Student: The target is the hydrogenase maturation factor HypA from Nitrospirota: MHEVSIALSLLDIAKRYCEEKGYKGVESIGVKIGKASGVMSEALLFAFDAVKIGTIAEKAHLIIDEILVSGFCNTCNNNFTVEEIYALCCPKCGGISFRLETGRELDLFEMEVF

The starting design is a 72-residue minibinder: QEFNFEEEEVERGGKPRRRIRLIVNIREYIEEFRKSIRRTLRRLIRVAEKRGNFKAAAFLRYALEKDIKEDQ

Structure prediction before any mutation:
């Protein structure tokens, strides 16, 4: 998933909503981005600022809520929470049998409009 | 009507604003509206090329390639 495509989708969602409900502008857009999503927050901010020009979101702020990686390891039967999962293994025991519970989010969860 | 979300009024610097609480999975949205997003990307590429901004054009072409690859 490339950050420019994400930024354009955010703008498209906002545009469709504002047109349907009669709003004229966007104050902010809130997104949740998991640390294991493959999306770079800084790159998304840059892309959003570039593509918002000339739209109803021209003055909008993109607010990113980064979600840590959490999960459960079947090898050591422990929950874990880490900023990133580096080696595709349990950060506590190194086991390879685990599941992620958070960290893959890529959601628009809030907008402020006018 | 697909945007039936929770709305509430808030104020920003003395001006009324509407806060919209929603959940939109962006991956699913791109999948559903891929043609529209690609059309916009292609337009931005053409604009960058017309202005001689070949670095921006290359960056945008990479984004389009990744979008096509993920569709497969």
């Amino acid at each position: 998933m490339h950050e420019v495509s994400i930024a354009l989708s955010l703008l498209d969602i906002a545009k469709r909503y504002c047109e349907e409900k009669g709003y004229k502008g966007v104050e902010s857009i809130g997104v949740k981005i998991g640390k294991a999503s493959g999306v770079m927050s800084e790159a998304l901010l840059f892309a959003f600022d570039a593509v918002k020009i000339g739209t109803i979101a021209e003055k909008a702020h993109l607010i990113i809520d980064e979600i840590l990686v959490s999960g459960f390891c079947n090898t050591c039967n422990n929950n874990f929470t880490v900023e990133e999962i580096y080696a595709l293994c349990c950060p506590k025991c190194g086991g390879i049998s685990f599941r992620l519970e958070t960290g893959r989010e890529l959601d628009l969860f809030e907008m402020e409009v006018f | 009507q697909e945007f039936n979300f929770e709305e509430e009024e808030v104020e920003r610097g003395g001006k009324p604003r509407r806060r919209i609480r929603l959940i939109v999975n962006i991956r699913e949205y791109i999948e559903e509206f891929r043609k529209s997003i690609r059309r916009t990307l292609r337009r931005l590429i053409r604009v960058a090329e017309k202005r001689g901004n070949f670095k921006a054009a290359a960056f945008l072409r990479y984004a389009l390639e990744k979008d096509i690859k993920e569709d497969q």

Where do they meet?

Tutor: The binder's second strand pairs with the target strand running from Leu106 to Phe114. Its first helix lies against the target's N-terminal helix, and its second reaches target His2 and Val4. All structures and binding effects here, however plausible, are computed rather than measured.

Student: We call the best design so far the parent. Should the candidate changing binder arginine 21 to glutamate bind worse than its parent?

Tutor: No, it should bind about the same, so the parent stays. A salt bridge to target Glu110 disappears, and the glutamate only grazes target Phe109, suggesting that the bridge is dispensable.

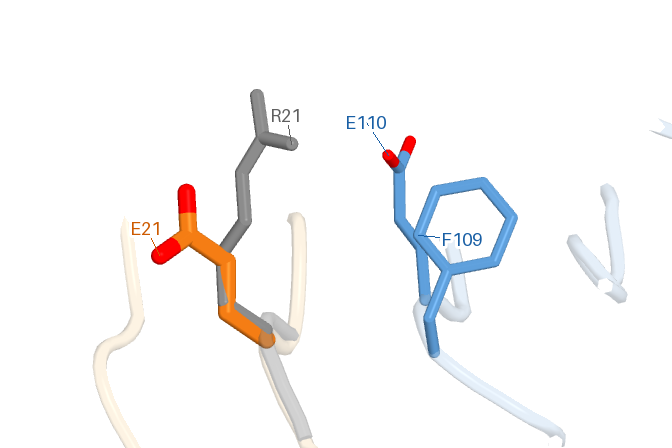
Arginine 21 to glutamate, with the old side chain gray, the new one orange, and target Phe109 and Glu110 blue. Only one of the repeated predictions is pictured each time, with dashes for its possible hydrogen bonds; the text counts only contacts that most of the models share.

Student: Does changing phenylalanine 5 to serine, isoleucine 26 to leucine and phenylalanine 33 to glutamine impair binding?

Tutor: No, predicted binding improves, and this becomes the parent. Binder Ser5 adds a hydrogen bond to target Tyr17, and Gln33 hydrogen-bonds to target Arg16 where phenylalanine only packed. Leu26 keeps target Leu10 and Leu106 but loses Ile6. The polar pairings may help, though no change is isolated.

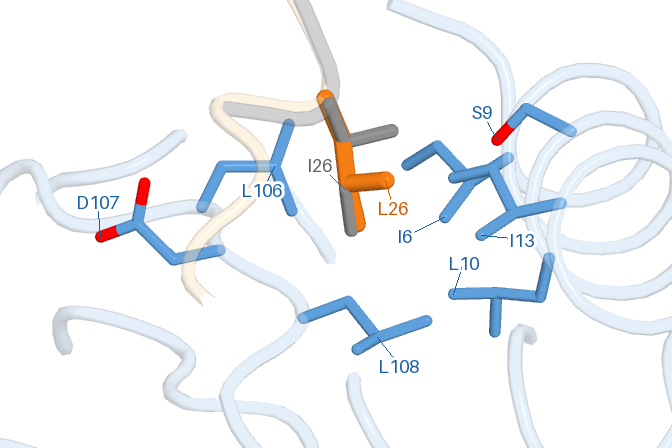
Isoleucine 26 to leucine, among target Ile6, Leu10, Leu106 and Asp107.

Student: Is the leucine 22 to isoleucine candidate a poorer binder?

Tutor: No, it is modelled as equivalent, and is not kept. This strand residue loses target Met111 but retains Leu108 and its backbone bond to Phe109.

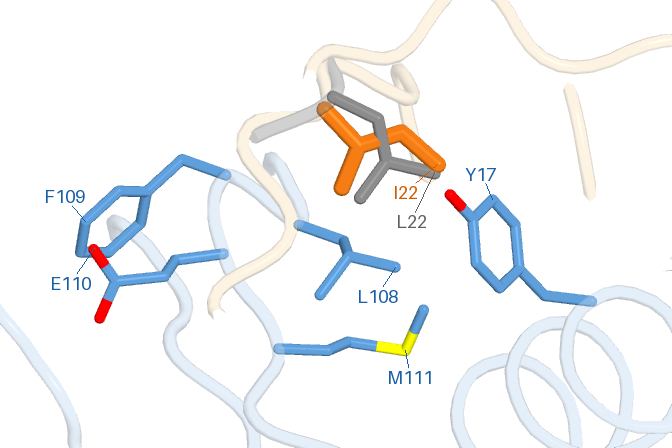
Leucine 22 to isoleucine, beside target Leu108, Phe109 and Met111.

Student: Does arginine 18 to phenylalanine gain or lose affinity?

Tutor: Neither; predicted affinity is conserved, and the parent stands. Both residues rest against target Tyr23 and make a backbone bond with Val113, so the charge seems unnecessary.

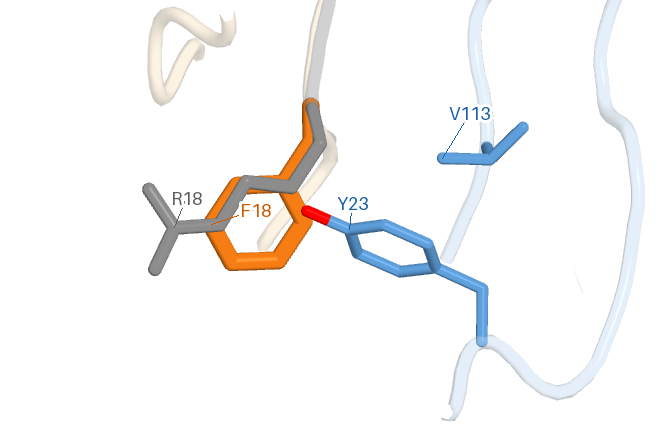
Arginine 18 to phenylalanine, beside target Tyr23 and Val113.

Student: Tell me if alanine 56 to phenylalanine compromises binding.

Tutor: It doesn't; it strengthens predicted binding and is carried forward. Alanine, on the second helix, has no steady target contact. The ring reaches target Ala50, while binder Leu44 meets target Val51, probably burying more nonpolar surface.

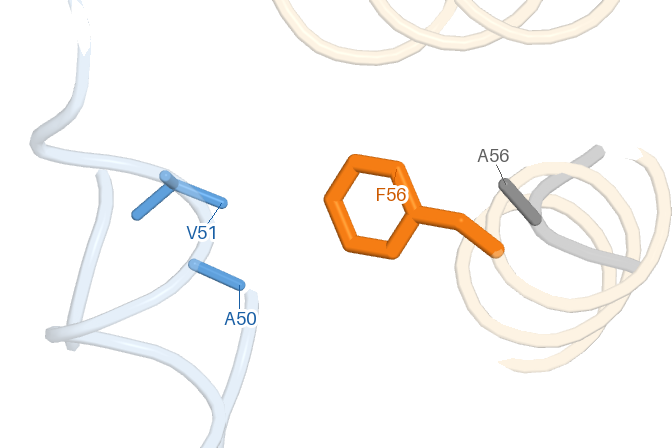
Alanine 56 to phenylalanine, near target Ala50 and Val51.

Student: True or false: arginine 12 to glycine, phenylalanine 56 to methionine and alanine 63 to valine together weaken binding.

Tutor: True, computed binding is weaker, so the parent stays. Gly12 loses the salt bridge to target Glu112, Met56 scarcely reaches target Ala50, and Val63 keeps target Val4 but loses His2. Removing the recently added ring plausibly contributes.

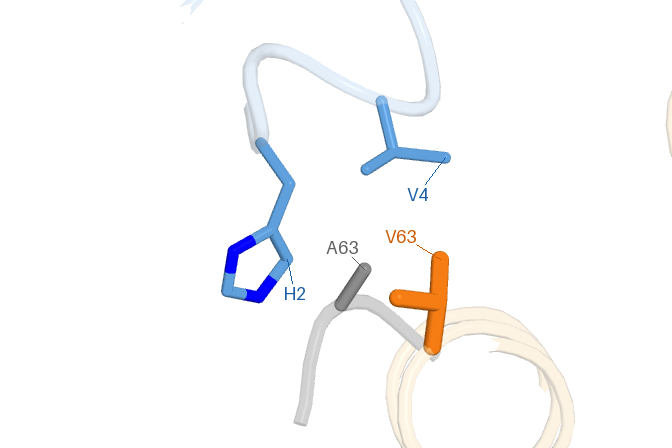
Alanine 63 to valine, near target His2 and Val4.

Student: Should leucine 26 to asparagine bind worse than the parent?

Tutor: No, about the same is expected, and leucine stays. Asparagine gives up packing against target Leu10 and Asp107 but hydrogen-bonds to Ser9 and the Leu106 backbone, which may compensate.

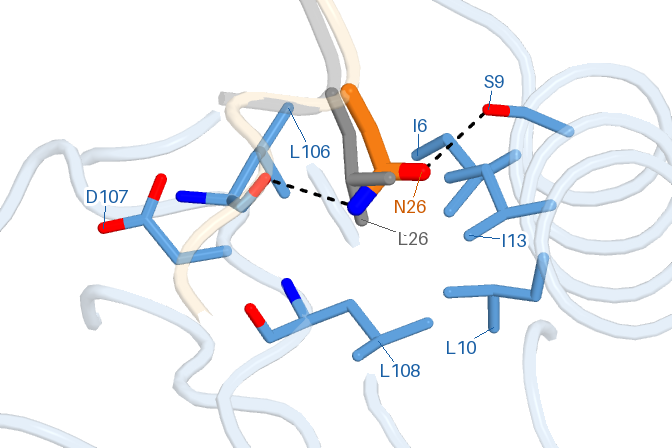
Leucine 26 to asparagine, among target Ser9, Leu10, Leu106 and Asp107.

Student: Do proline 16 to leucine, valine 24 to leucine and lysine 66 to arginine impair binding?

Tutor: No; predicted binding is intact, and the parent is unchanged. Position 16 hardly engages the target either way. Leu24 preserves packing with target Ile13 and the backbone bond to Leu108, and Arg66 still meets target His2.

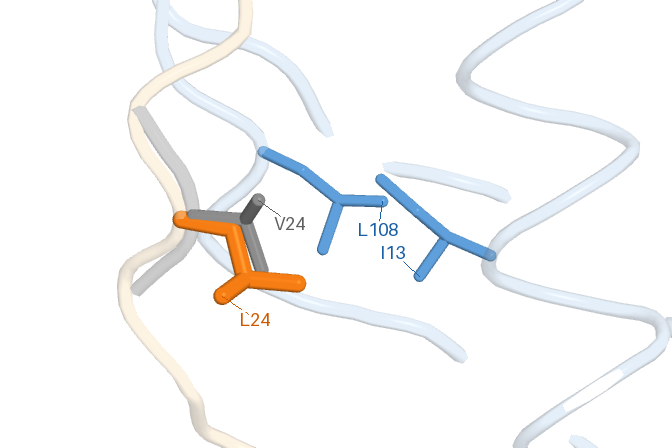
Valine 24 to leucine, beside target Ile13 and Leu108.

Student: Is the candidate with arginine 18 to lysine, valine 24 to alanine and isoleucine 30 to threonine a poorer binder?

Tutor: Yes, far poorer in the prediction, and it is dropped. Lys18 keeps arginine's contacts, but Ala24 no longer reaches target Ile13, and Thr30 loses target Met1, Ser5, Ile6 and Ser9. Shrinking both hydrophobic contacts with the same helix is the likely cost.

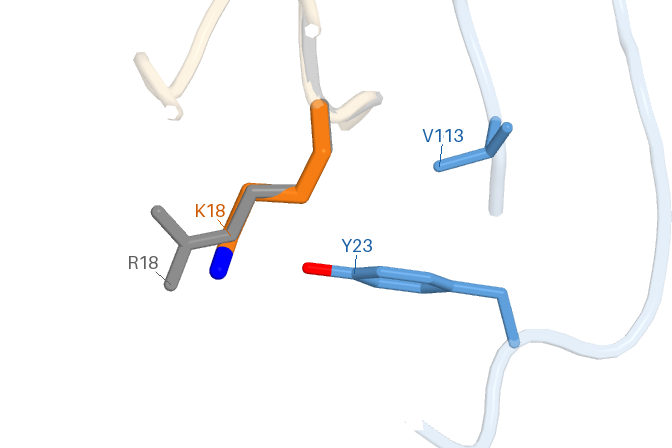
Arginine 18 to lysine, beside target Tyr23 and Val113.

Student: With phenylalanine 3 to isoleucine, arginine 19 to tyrosine and leucine 41 to lysine, is affinity gained or lost?

Tutor: Predicted affinity falls, so the parent remains. Ile3 loses target Tyr17, and Tyr19 trades a salt bridge with target Glu112 for packing. Lys41 hydrogen-bonds to target Ser5 but brings a charge beside nonpolar Val4 and Leu8. Any of these could be responsible.

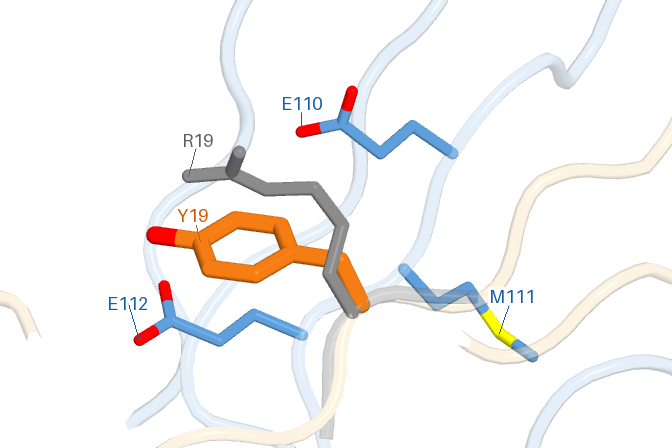
Arginine 19 to tyrosine, beside target Glu110, Met111 and Glu112.

Student: Tell me if isoleucine 20 to valine, serine 36 to histidine and phenylalanine 59 to tyrosine compromise binding.

Tutor: They don't; modelled binding strengthens, making this the parent. His36 hydrogen-bonds to target Asp12, where serine had no steady contact. Tyr59 adds target His2 to its packing with Val4 and Phe46. These gains may outweigh Val20 losing target Val113 while retaining Tyr17 and Met111.

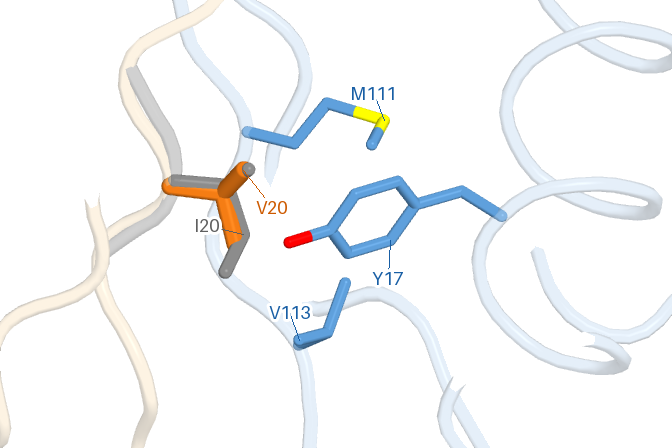
Isoleucine 20 to valine, among target Tyr17, Met111 and Val113.

Student: True or false: arginine 19 to leucine, isoleucine 30 to proline and tyrosine 59 to phenylalanine make a weaker binder.

Tutor: True, it is predicted to be weaker and is set aside. Leu19 only brushes target Glu110, Phe59 loses target His2, and Pro30 loses all of isoleucine's packing. Proline may also distort the first helix, whose Gln33 and His36 lose their hydrogen bonds to the target.

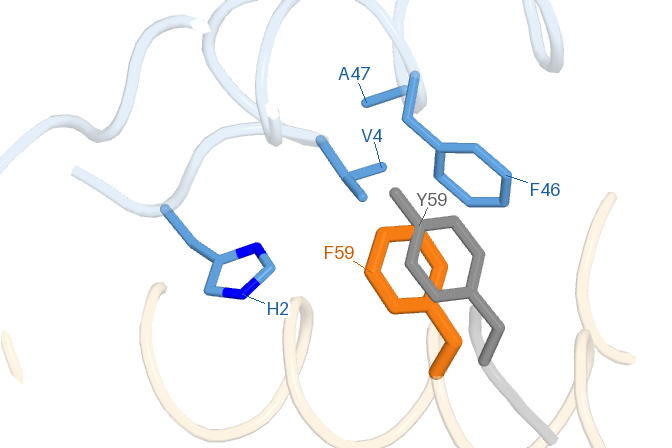
Tyrosine 59 to phenylalanine, near target His2, Val4 and Phe46.

Student: Should the candidate with glutamate 2 to asparagine, arginine 18 to isoleucine and tyrosine 29 to isoleucine bind worse?

Tutor: No, it should roughly match the parent, which stays. Asn2 loses a salt bridge to target Arg16, and Ile29 loses hydrogen bonds to target Asp12 and Arg16. Ile18 adds packing with target Val113, and a possible repulsion from target Glu20 goes, but the contacts don't fully explain the tolerance.

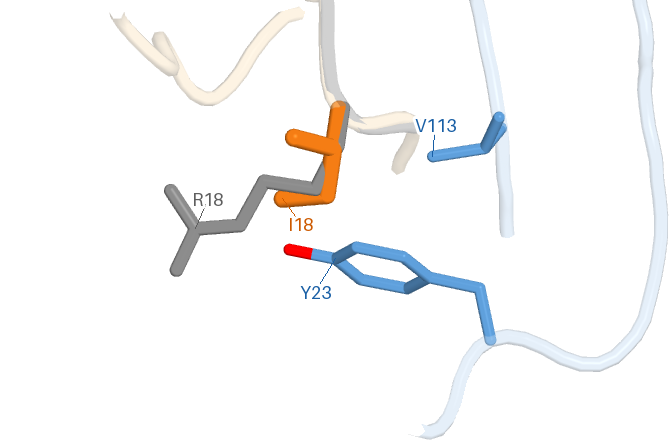
Arginine 18 to isoleucine, beside target Tyr23 and Val113.

Student: Does arginine 12 to valine gain or lose affinity?

Tutor: Neither; computed affinity holds, and arginine stays. Valine still touches target Glu27 but cannot form the salt bridge to Glu112. Losing that bridge alone therefore probably doesn't explain the earlier candidate containing Gly12.

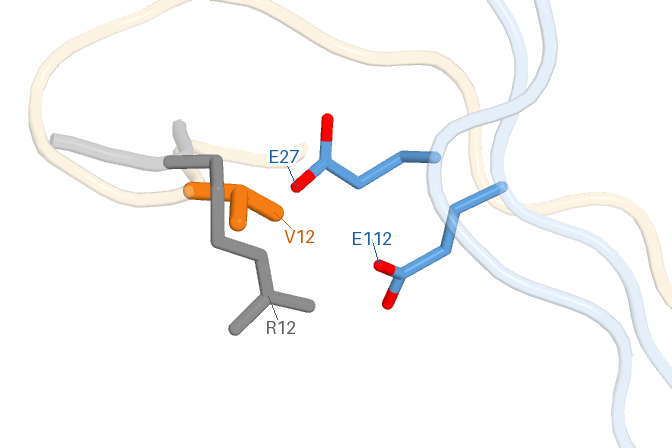
Arginine 12 to valine, near target Glu27 and Glu112.

Student: Is the candidate with arginine 27 to glycine, tyrosine 29 to methionine and threonine 40 to methionine a poorer binder?

Tutor: Yes, it is modelled as poorer and is discarded. Gly27 loses packing with target Met1 and hydrogen bonds to the Ser37 and Arg104 backbones. Met29 keeps tyrosine's packing without its hydrogen bonds, and Met40 adds contact with target Asp12. Since position 29 tolerated isoleucine, glycine is the likelier cause.

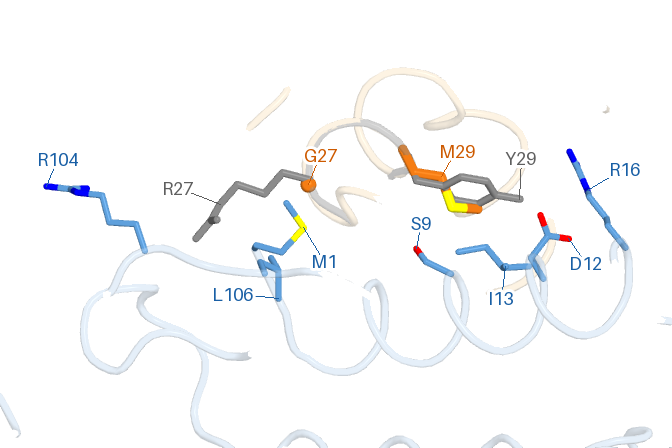
Tyrosine 29 to methionine and arginine 27 to glycine, with target Met1, Asp12, Arg16, Arg104 and Leu106.

Student: Do isoleucine 23 to threonine, isoleucine 30 to serine and glutamine 33 to arginine gain or lose affinity?

Tutor: Neither; expected affinity barely shifts, and the parent stands. Thr23 loses target Phe109. Ser30 packs less but keeps target Met1 and hydrogen-bonds to Ser9, while Arg33 forms a salt bridge with target Asp12 despite nearby Arg16. These polar contacts may offset the lost packing.

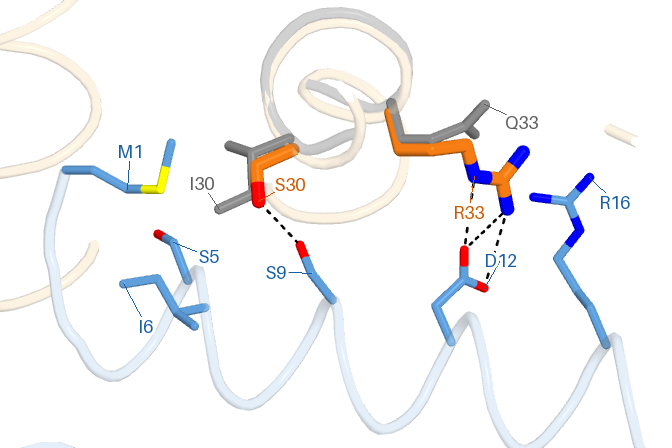
Isoleucine 30 to serine and glutamine 33 to arginine, with target Met1, Ser9, Asp12 and Arg16.

Student: Tell me if valine 24 to alanine, arginine 27 to glycine and isoleucine 30 to serine compromise binding.

Tutor: Yes, predicted binding is severely compromised, and the candidate is dropped. Ala24 loses target Ile13, Gly27 loses arginine's hydrogen bonds, and Ser30 now has no steady contact. Binder Tyr29 also loses target Asp12 and Ile13. Serine at 30 may be tolerable only while neighbouring contacts hold.

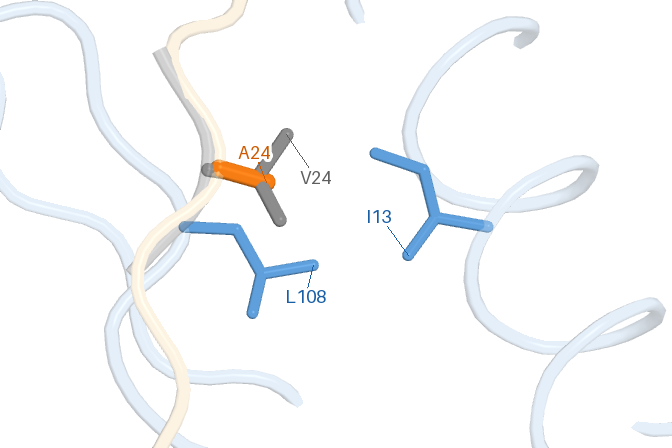
Valine 24 to alanine, beside target Ile13 and Leu108.

Student: Which design is best overall?

Tutor: The last parent, which carries Ser5, Val20, Leu26, Gln33, His36, Phe56 and Tyr59. It has a confidently modelled interface and is predicted to bind far better than the start: QEFNSEEEEVERGGKPRRRVRLIVNLREYIEEQRKHIRRTLRRLIRVAEKRGNFKFAAYLRYALEKDIKEDQ

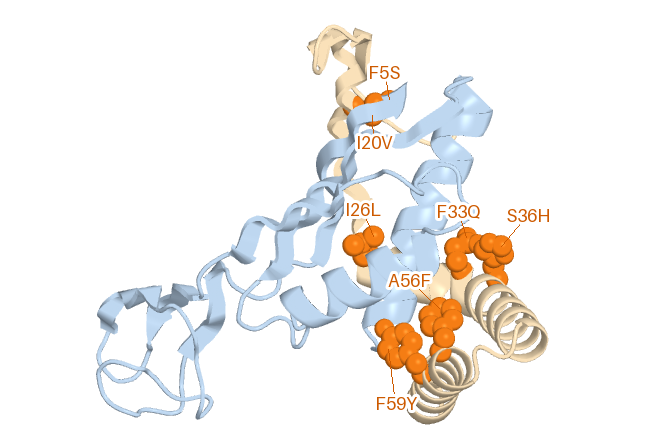
The final complex, with the target pale blue, the binder pale orange and side chains differing from the start as orange spheres.

Student: What does this target want from a binder?

Tutor: The predictions favor backbone pairing with the target strand through binder positions 18, 20, 22, 24 and 26. Side chains there have some freedom, and the salt bridges from positions 12 and 21 each appear optional.

Against the target's N-terminal region, they favor valine or leucine at 24, arginine at 27 and isoleucine at 30. Hydrogen-bonding residues at 5, 33 and 36 suit target Tyr17, Arg16 and Asp12, though each arrived with other changes. On the second helix, they favor aromatic rings at 56, facing target Ala50, and at 59, facing target His2, Val4 and Phe46; only the benefit of Phe56 is isolated.

They suggest avoiding glycine at 27, proline at 30 and, above all, shrinking positions 24 and 30 together.